# Designing a minibinder against RecX

The target is regulatory protein RecX from an Omnitrophica bacterium, possibly a single domain of it. The site spans helices and loops, mixing hydrophobic and charged side chains.

Target: MGDELKKAKNLAFRLLKYRDRSERELVNRLRKKKVSKEVIEKVIAELKSLSLLDDRKFAKSWIQERIRRGYGLLKIKAELKEKGIDQDLLKDLLENLNKDEWVLPQIRELAQKRIKKYNKIDLNVKRKVLSYLARRGFPYEKVIRVLKEL

Starting 94-residue binder: MSKEEKIRKKLEEIGSILGSDEFKKMLKEIFETDDPEEQLELAIEFVKKATNEIYSVKEKVAGDEEKRKKIRKLRAKLIDLYMLLLELIDEQAQ

Predicted complex (target, then binder):
Amino acid sequence: MGDELKKAKNLAFRLLKYRDRSERELVNRLRKKKVSKEVIEKVIAELKSLSLLDDRKFAKSWIQERIRRGYGLLKIKAELKEKGIDQDLLKDLLENLNKDEWVLPQIRELAQKRIKKYNKIDLNVKRKVLSYLARRGFPYEKVIRVLKEL
Amino acid sequence: MSKEEKIRKKLEEIGSILGSDEFKKMLKEIFETDDPEEQLELAIEFVKKATNEIYSVKEKVAGDEEKRKKIRKLRAKLIDLYMLLLELIDEQAQ
Repeated sequence: MGDELKKAKNLAFRLLKYRDRSERELVNRLRKKKVSKEVIEKVIAELKSLSLLDDRKFAKSWIQERIRRGYGLLKIKAELKEKGIDQDLLKDLLENLNKDEWVLPQIRELAQKRIKKYNKIDLNVKRKVLSYLARRGFPYEKVIRVLKEL
Repeated sequence: MSKEEKIRKKLEEIGSILGSDEFKKMLKEIFETDDPEEQLELAIEFVKKATNEIYSVKEKVAGDEEKRKKIRKLRAKLIDLYMLLLELIDEQAQ
């Protein structure tokens, strides 16, 4: 137990040194290294006691970074679900990303910035921008509404 | 360099980067404490508070990539500090 615990702690800290992790992400990484359930639980409890593992803080930071990089609600929600963020927490943290007053200005800014990469603004360019923003997780109907205004 | 000296240097480095009067006061308490067990407990509390401060600063600098890189480096130093503290605990338990 002592040797396995030490190795598991070292792995966990190396993973956290790179970036914040969700609890599920860290548990899954330890399981892949065949760390026993008992040892995983001890490592997780210790990290939580040090505030080095916190799903709410992880999710807030993830959302902020993904918004900065130009990603929309659908992609951010899918990523956080995959990382094991609780459904109620997702609903709470993502509430504003579903509101038109928050998301339409974001879409407009990104669309205008992307359109500048082209010398002409025509239907083909708008179709390319639509596909681009849809892949980044913005709802299709909201992107279309913004593009009609440009 | 001894493990205790490495820990002291890391505490001073992190405290200097964070810069607030709160962290300066915590370092003073850590270095003025004669009881090794109490000193260790205070150092762990320093780690907890520094971790929370890093999260707070991270929200403020979200739009500044250079400052975000500095925060990542600071967080890595904090994790290194905690790993040194764990090694010291393991040595004292043997």

Every structure and binding outcome here is computed rather than measured. Each trial mutates the working design, the best so far. Target residues are always marked as such; all others are the binder's.

## Trial 1

Does the variant with aspartate in place of Asn52 and glutamine in place of both Tyr55 and Arg72 lose affinity?

Result: No, predicted affinity is about preserved. On helix 3, Asp52 turns a hydrogen bond with target Lys57 into a salt bridge, while Gln55 loses target Asp20, possibly offsetting it. Gln72 only grazes the target. The starting design stays.

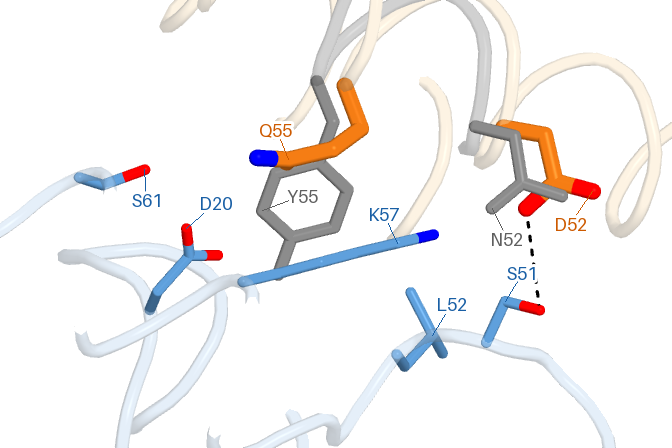
Glutamine in place of Tyr55 and aspartate in place of Asn52 (old side chains gray, new orange), with target Asp20 and Lys57 (blue). The close-ups each come from a single predicted structure, whose polar contacts are dashed; the text counts only contacts that most of the models share.

## Trial 2

What does lysine in place of both Arg68 and Arg75 do to affinity?

Result: It lowers predicted affinity. Both helix 4 positions keep their salt bridges, but Lys75 lacks arginine's packing against target Asp20 and its hydrogen bond to the target Leu16 backbone. Charge alone seems insufficient.

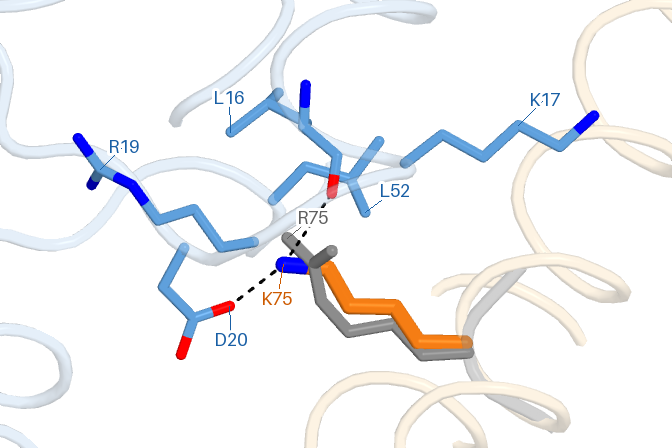
Lysine in place of Arg75, with target Leu16 and Asp20.

## Trial 3

Is valine in place of Ala62, with tyrosine in place of Arg68 and phenylalanine in place of Tyr82, a gain, a loss or neutral?

Result: About neutral for predicted binding. Val62 still meets target Gln64, and Tyr68 gives up the salt bridge to target Glu65. Phe82 loses the hydrogen bond to target Glu46 but retains target Phe13 and Leu50, suggesting the ring matters more than the hydroxyl. None is kept.

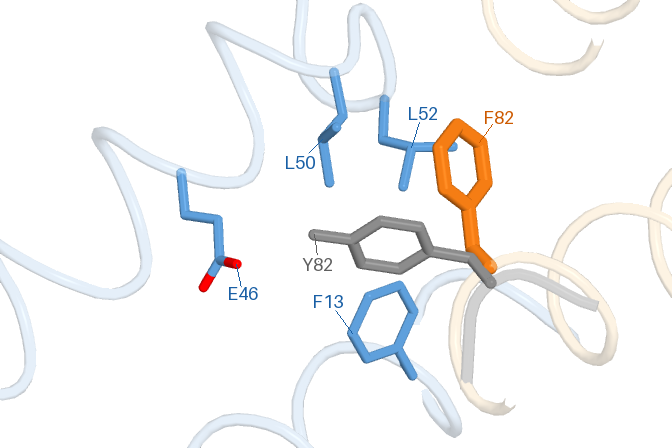
Phenylalanine in place of Tyr82, with target Phe13, Glu46 and Leu50.

## Trial 4

With isoleucine in place of Lys48, glutamine in place of Arg68 and glutamate in place of Asp80, is binding more or less avid?

Result: Less avid, as modelled. Ile48 and Glu80 keep their partners, target Leu50 and Lys17. Gln68 loses its salt bridge, but so did Tyr68 without evident cost, leaving the cause unclear.

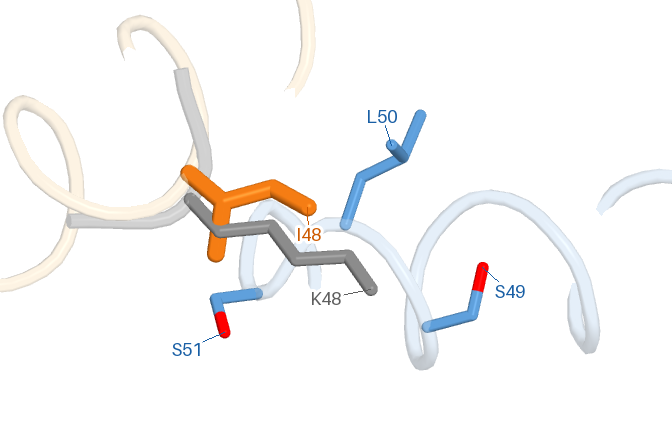
Isoleucine in place of Lys48, with target Leu50.

## Trial 5

Is the variant with lysine in place of Arg72 and glutamate in place of Tyr82 likely to gain or lose affinity?

Result: It is predicted to lose heavily, and no reliable binding arrangement emerges. Arg72 had no stable partner, whereas Tyr82 lay against target Phe13 and Leu50. Glutamate probably suits that hydrophobic patch poorly and may repel target Glu46.

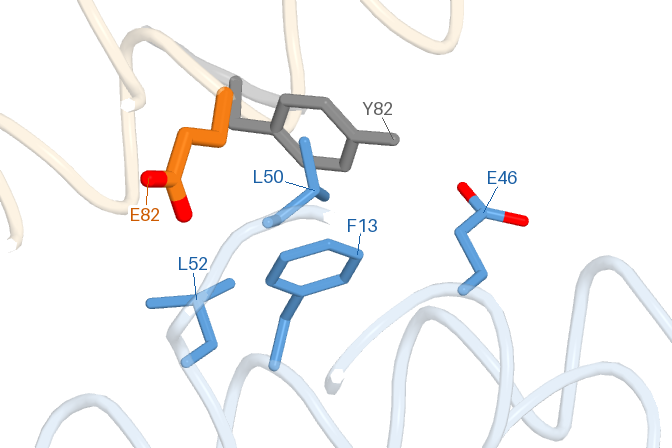
Glutamate in place of Tyr82, with target Phe13, Glu46 and Leu50.

## Trial 6

Does valine in place of Glu59, with serine in place of Arg75, cost affinity?

Result: Yes, predicted affinity falls sharply, and the binder's placement becomes uncertain. Glu59 only brushed the target, so the likelier cause is serine, too short and uncharged to replace arginine's salt bridge to target Asp20.

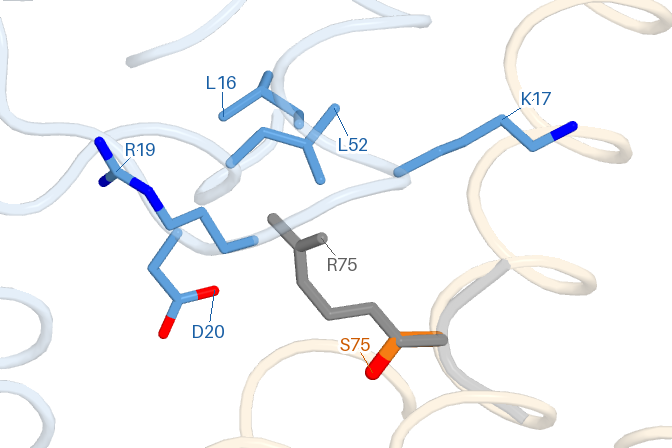
Serine in place of Arg75, with target Leu16 and Asp20.

## Trial 7

What do lysine in place of Ala62 and leucine in place of Ala76 do to affinity?

Result: They greatly lower predicted affinity, leaving no dependable model of the complex. Ala62 touched target Gln64 from a loop, and Ala76 touched target Lys17 from helix 4. Leucine may crowd that spot, but neither mutation is tested alone.

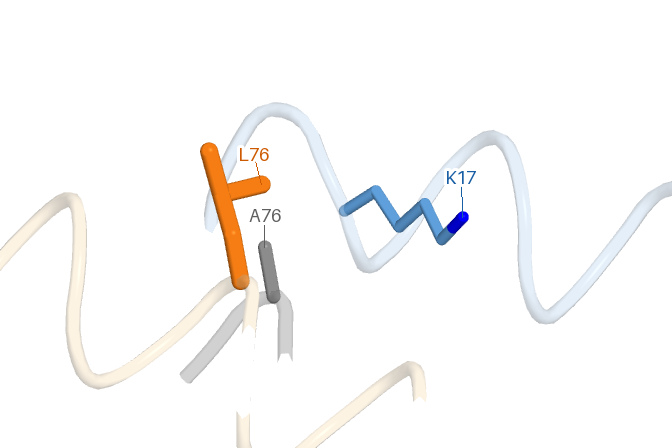
Leucine in place of Ala76, with target Lys17.

## Trial 8

Gain, loss or neutral: serine in place of Lys58 and glutamate in place of Ala76?

Result: A predicted loss, with the new contacts uncertain. Serine cannot reproduce Lys58's salt bridge to target Asp20, and glutamate may fit poorly beside target Lys17 despite its complementary charge.

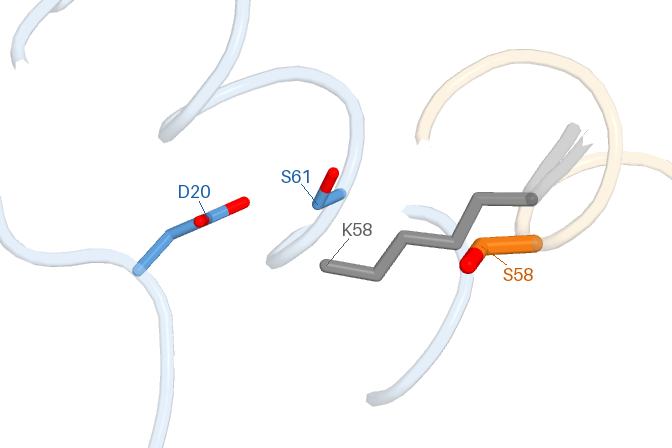
Serine in place of Lys58, with target Asp20 and Ser61.

## Trial 9

Does glutamine in place of Arg72, with alanine in place of Leu78, make binding more or less avid?

Result: More avid, by prediction. Neither helix 4 position holds a lasting target contact before or after, so the effect may be indirect. Elsewhere, Ile79 gains target Leu52 and Thr51 bonds to the target Leu50 backbone, while Tyr55 and Lys58 lose hydrogen bonds. Both mutations enter the working design.

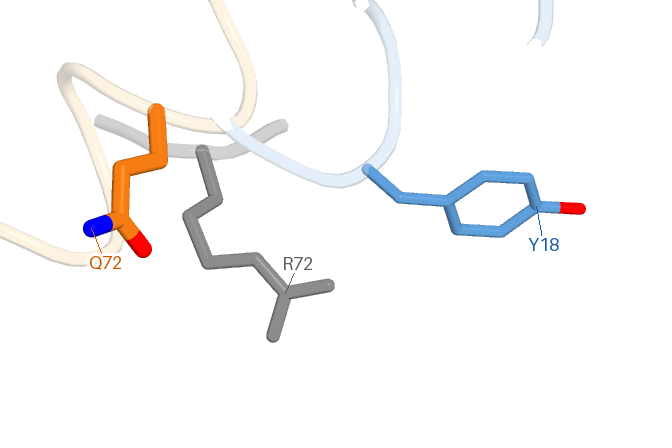
Glutamine in place of Arg72, with target Tyr18.

## Trial 10

Is affinity likely to rise or fall with tyrosine in place of Arg68 and phenylalanine in place of Ile79?

Result: It is expected to fall. Tyr68 loses touch with target Arg68. Phe79 keeps isoleucine's partners, but Thr51, Asn52 and Tyr82 lose hydrogen bonds, perhaps because the larger ring disturbs the fit.

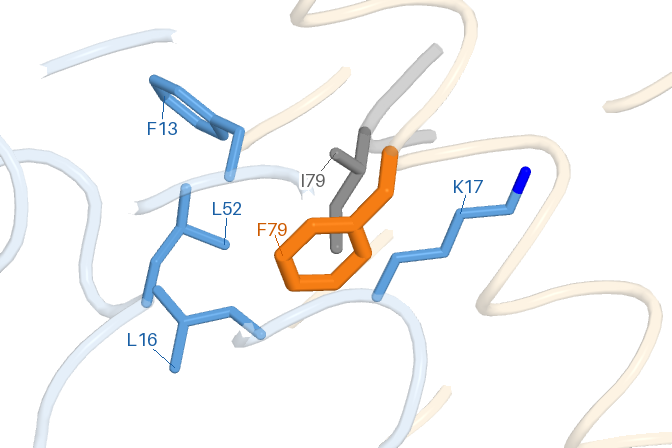
Phenylalanine in place of Ile79, with target Phe13, Leu16, Lys17 and Leu52.

## Trial 11

Does the variant with aspartate in place of Asn52 and glutamine in place of Met83 lose affinity?

Result: No, it gains predicted affinity. Asp52 adds a salt bridge to target Lys57. Gln83 preserves methionine's packing against target Phe13, while its amide hydrogen-bonds to target Asn10 and Lys17. Either could explain the gain, and both carry forward.

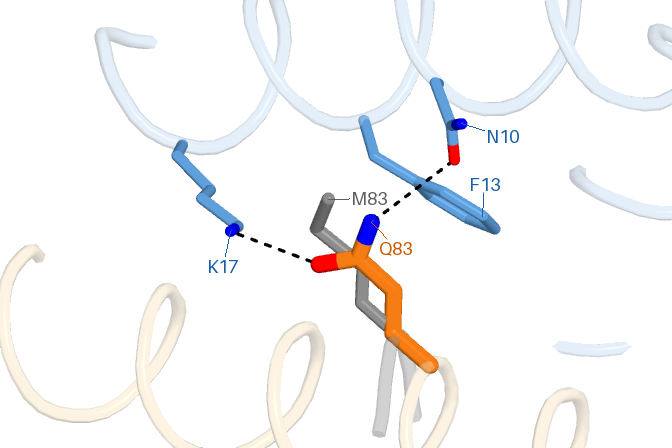
Glutamine in place of Met83, with target Asn10, Phe13 and Lys17.

## Trial 12

What happens to affinity with alanine in place of Thr51 and glutamine in place of Tyr55?

Result: Computed affinity drops steeply. Ala51 loses threonine's packing and its hydrogen bond to the target Leu50 backbone, while Gln55 no longer rests against target Asp20. Together they probably loosen helix 3's hold.

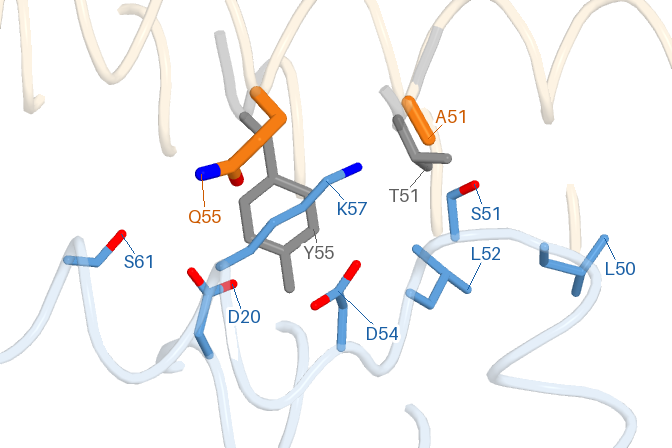
Glutamine in place of Tyr55 and alanine in place of Thr51, with target Asp20, Leu50 and Lys57.

## Trial 13

Is serine in place of Lys58, with methionine in place of Arg75, a gain, a loss or neutral?

Result: A large predicted loss, and the binder cannot be placed reliably. Both original side chains formed salt bridges with target Asp20, whose negative charge presumably now goes unmatched.

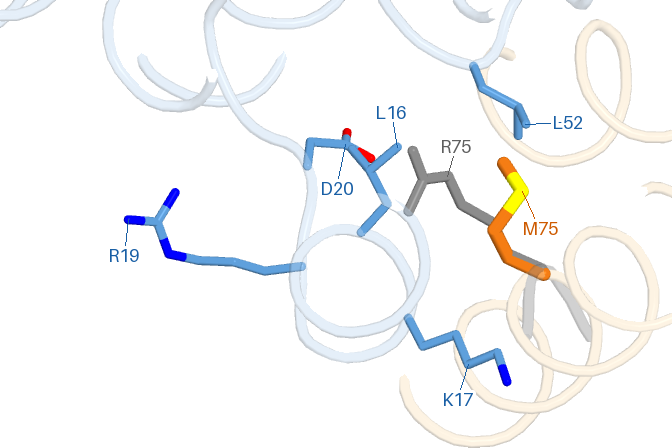
Methionine in place of Arg75, overlaid on the working design's pose, with target Leu16 and Asp20.

## Trial 14

With alanine in place of Thr51, isoleucine in place of Ala62 and glutamate in place of Asp90, is binding more or less avid?

Result: More avid, as modelled. Ala51 retains only target Ser51, the larger Ile62 reaches target Arg68 as well as target Gln64, and Glu90 maintains the salt bridge to target Lys6. Tyr55 also regains its hydrogen bond to target Asp20. All three mutations are kept, their separate contributions unknown.

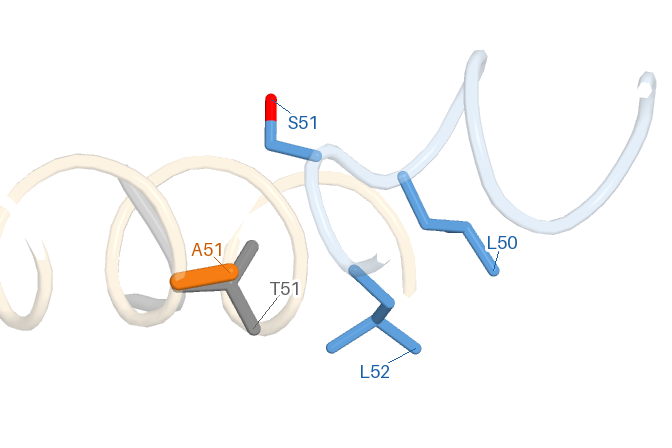
Alanine in place of Thr51, with target Leu50, Ser51 and Leu52.

## Trial 15

Is the variant with glutamine in place of both Met26 and Tyr55, and leucine in place of Ile54, likely to gain or lose affinity?

Result: It is predicted to lose a great deal. Gln55 trades tyrosine's contacts with target Asp20, Asp54 and Lys57 for a hydrogen bond to target Ser61. The binder shifts, and Lys58 loses its salt bridge. The missing ring is a plausible cause, though positions 26 and 54 could act through the fold.

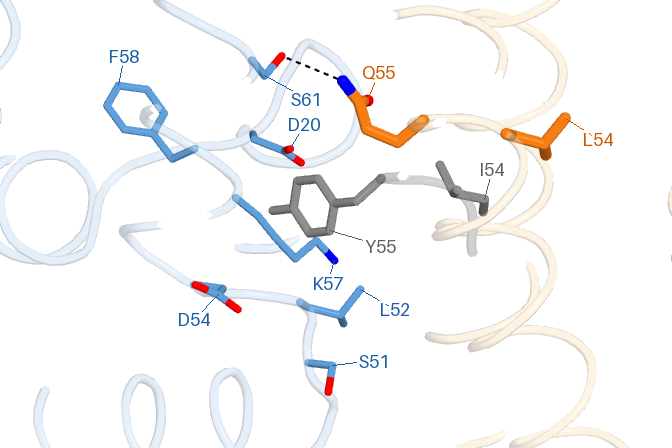
Glutamine in place of Tyr55 and leucine in place of Ile54, with target Asp20, Lys57 and Ser61.

## Trial 16

Does glutamine in place of Glu59, with tyrosine in place of Leu86, cost affinity?

Result: Yes, the predicted loss is large. Neutral Gln59 forfeits a salt bridge to target Lys60, and bulkier Tyr86 leaves target Phe13 for target Lys9. Either could be responsible.

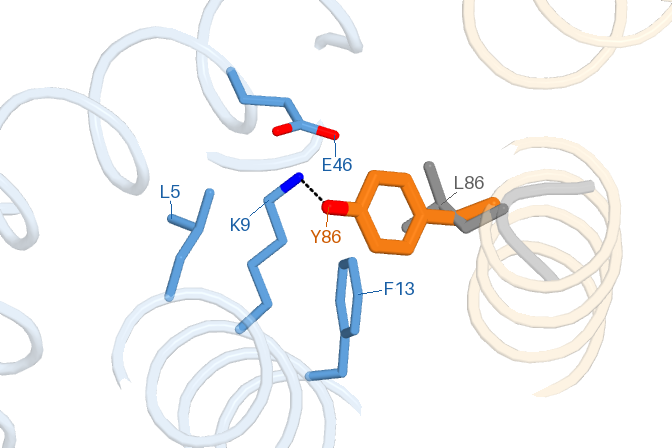
Tyrosine in place of Leu86, with target Lys9 and Phe13.

## What the target wants

The best design comes from trial 14, includes the mutations of trials 9 and 11, and is predicted to bind far better than the start.

Final binder: MSKEEKIRKKLEEIGSILGSDEFKKMLKEIFETDDPEEQLELAIEFVKKAADEIYSVKEKVIGDEEKRKKIQKLRAKAIDLYQLLLELIEEQAQ

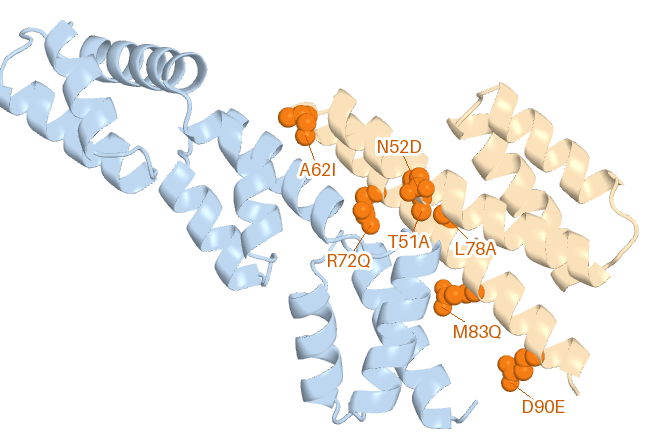
The final complex, with the target pale blue, the binder pale orange and mutated side chains as orange spheres.

The predictions favor positive charge around target Asp20, from Arg75 and Lys58, with Tyr55's ring alongside. Around target Phe13 they favor aliphatic Ile79 and Leu86, an aromatic ring at 82, and Gln83, which both packs and hydrogen-bonds. Acidic residues at 52, 59, 80 and 90 pair with target lysines, while Gln72 and Ile62 add backbone hydrogen bonds and packing, respectively.

Because mutations came in groups, these preferences are inferences. The predictions argue against replacing Arg75, even with lysine, putting negative charge at 82, or enlarging 76, 79 or 86. Glutamine at 55 also looks risky: it is tolerated in the first trial but accompanies large predicted losses later.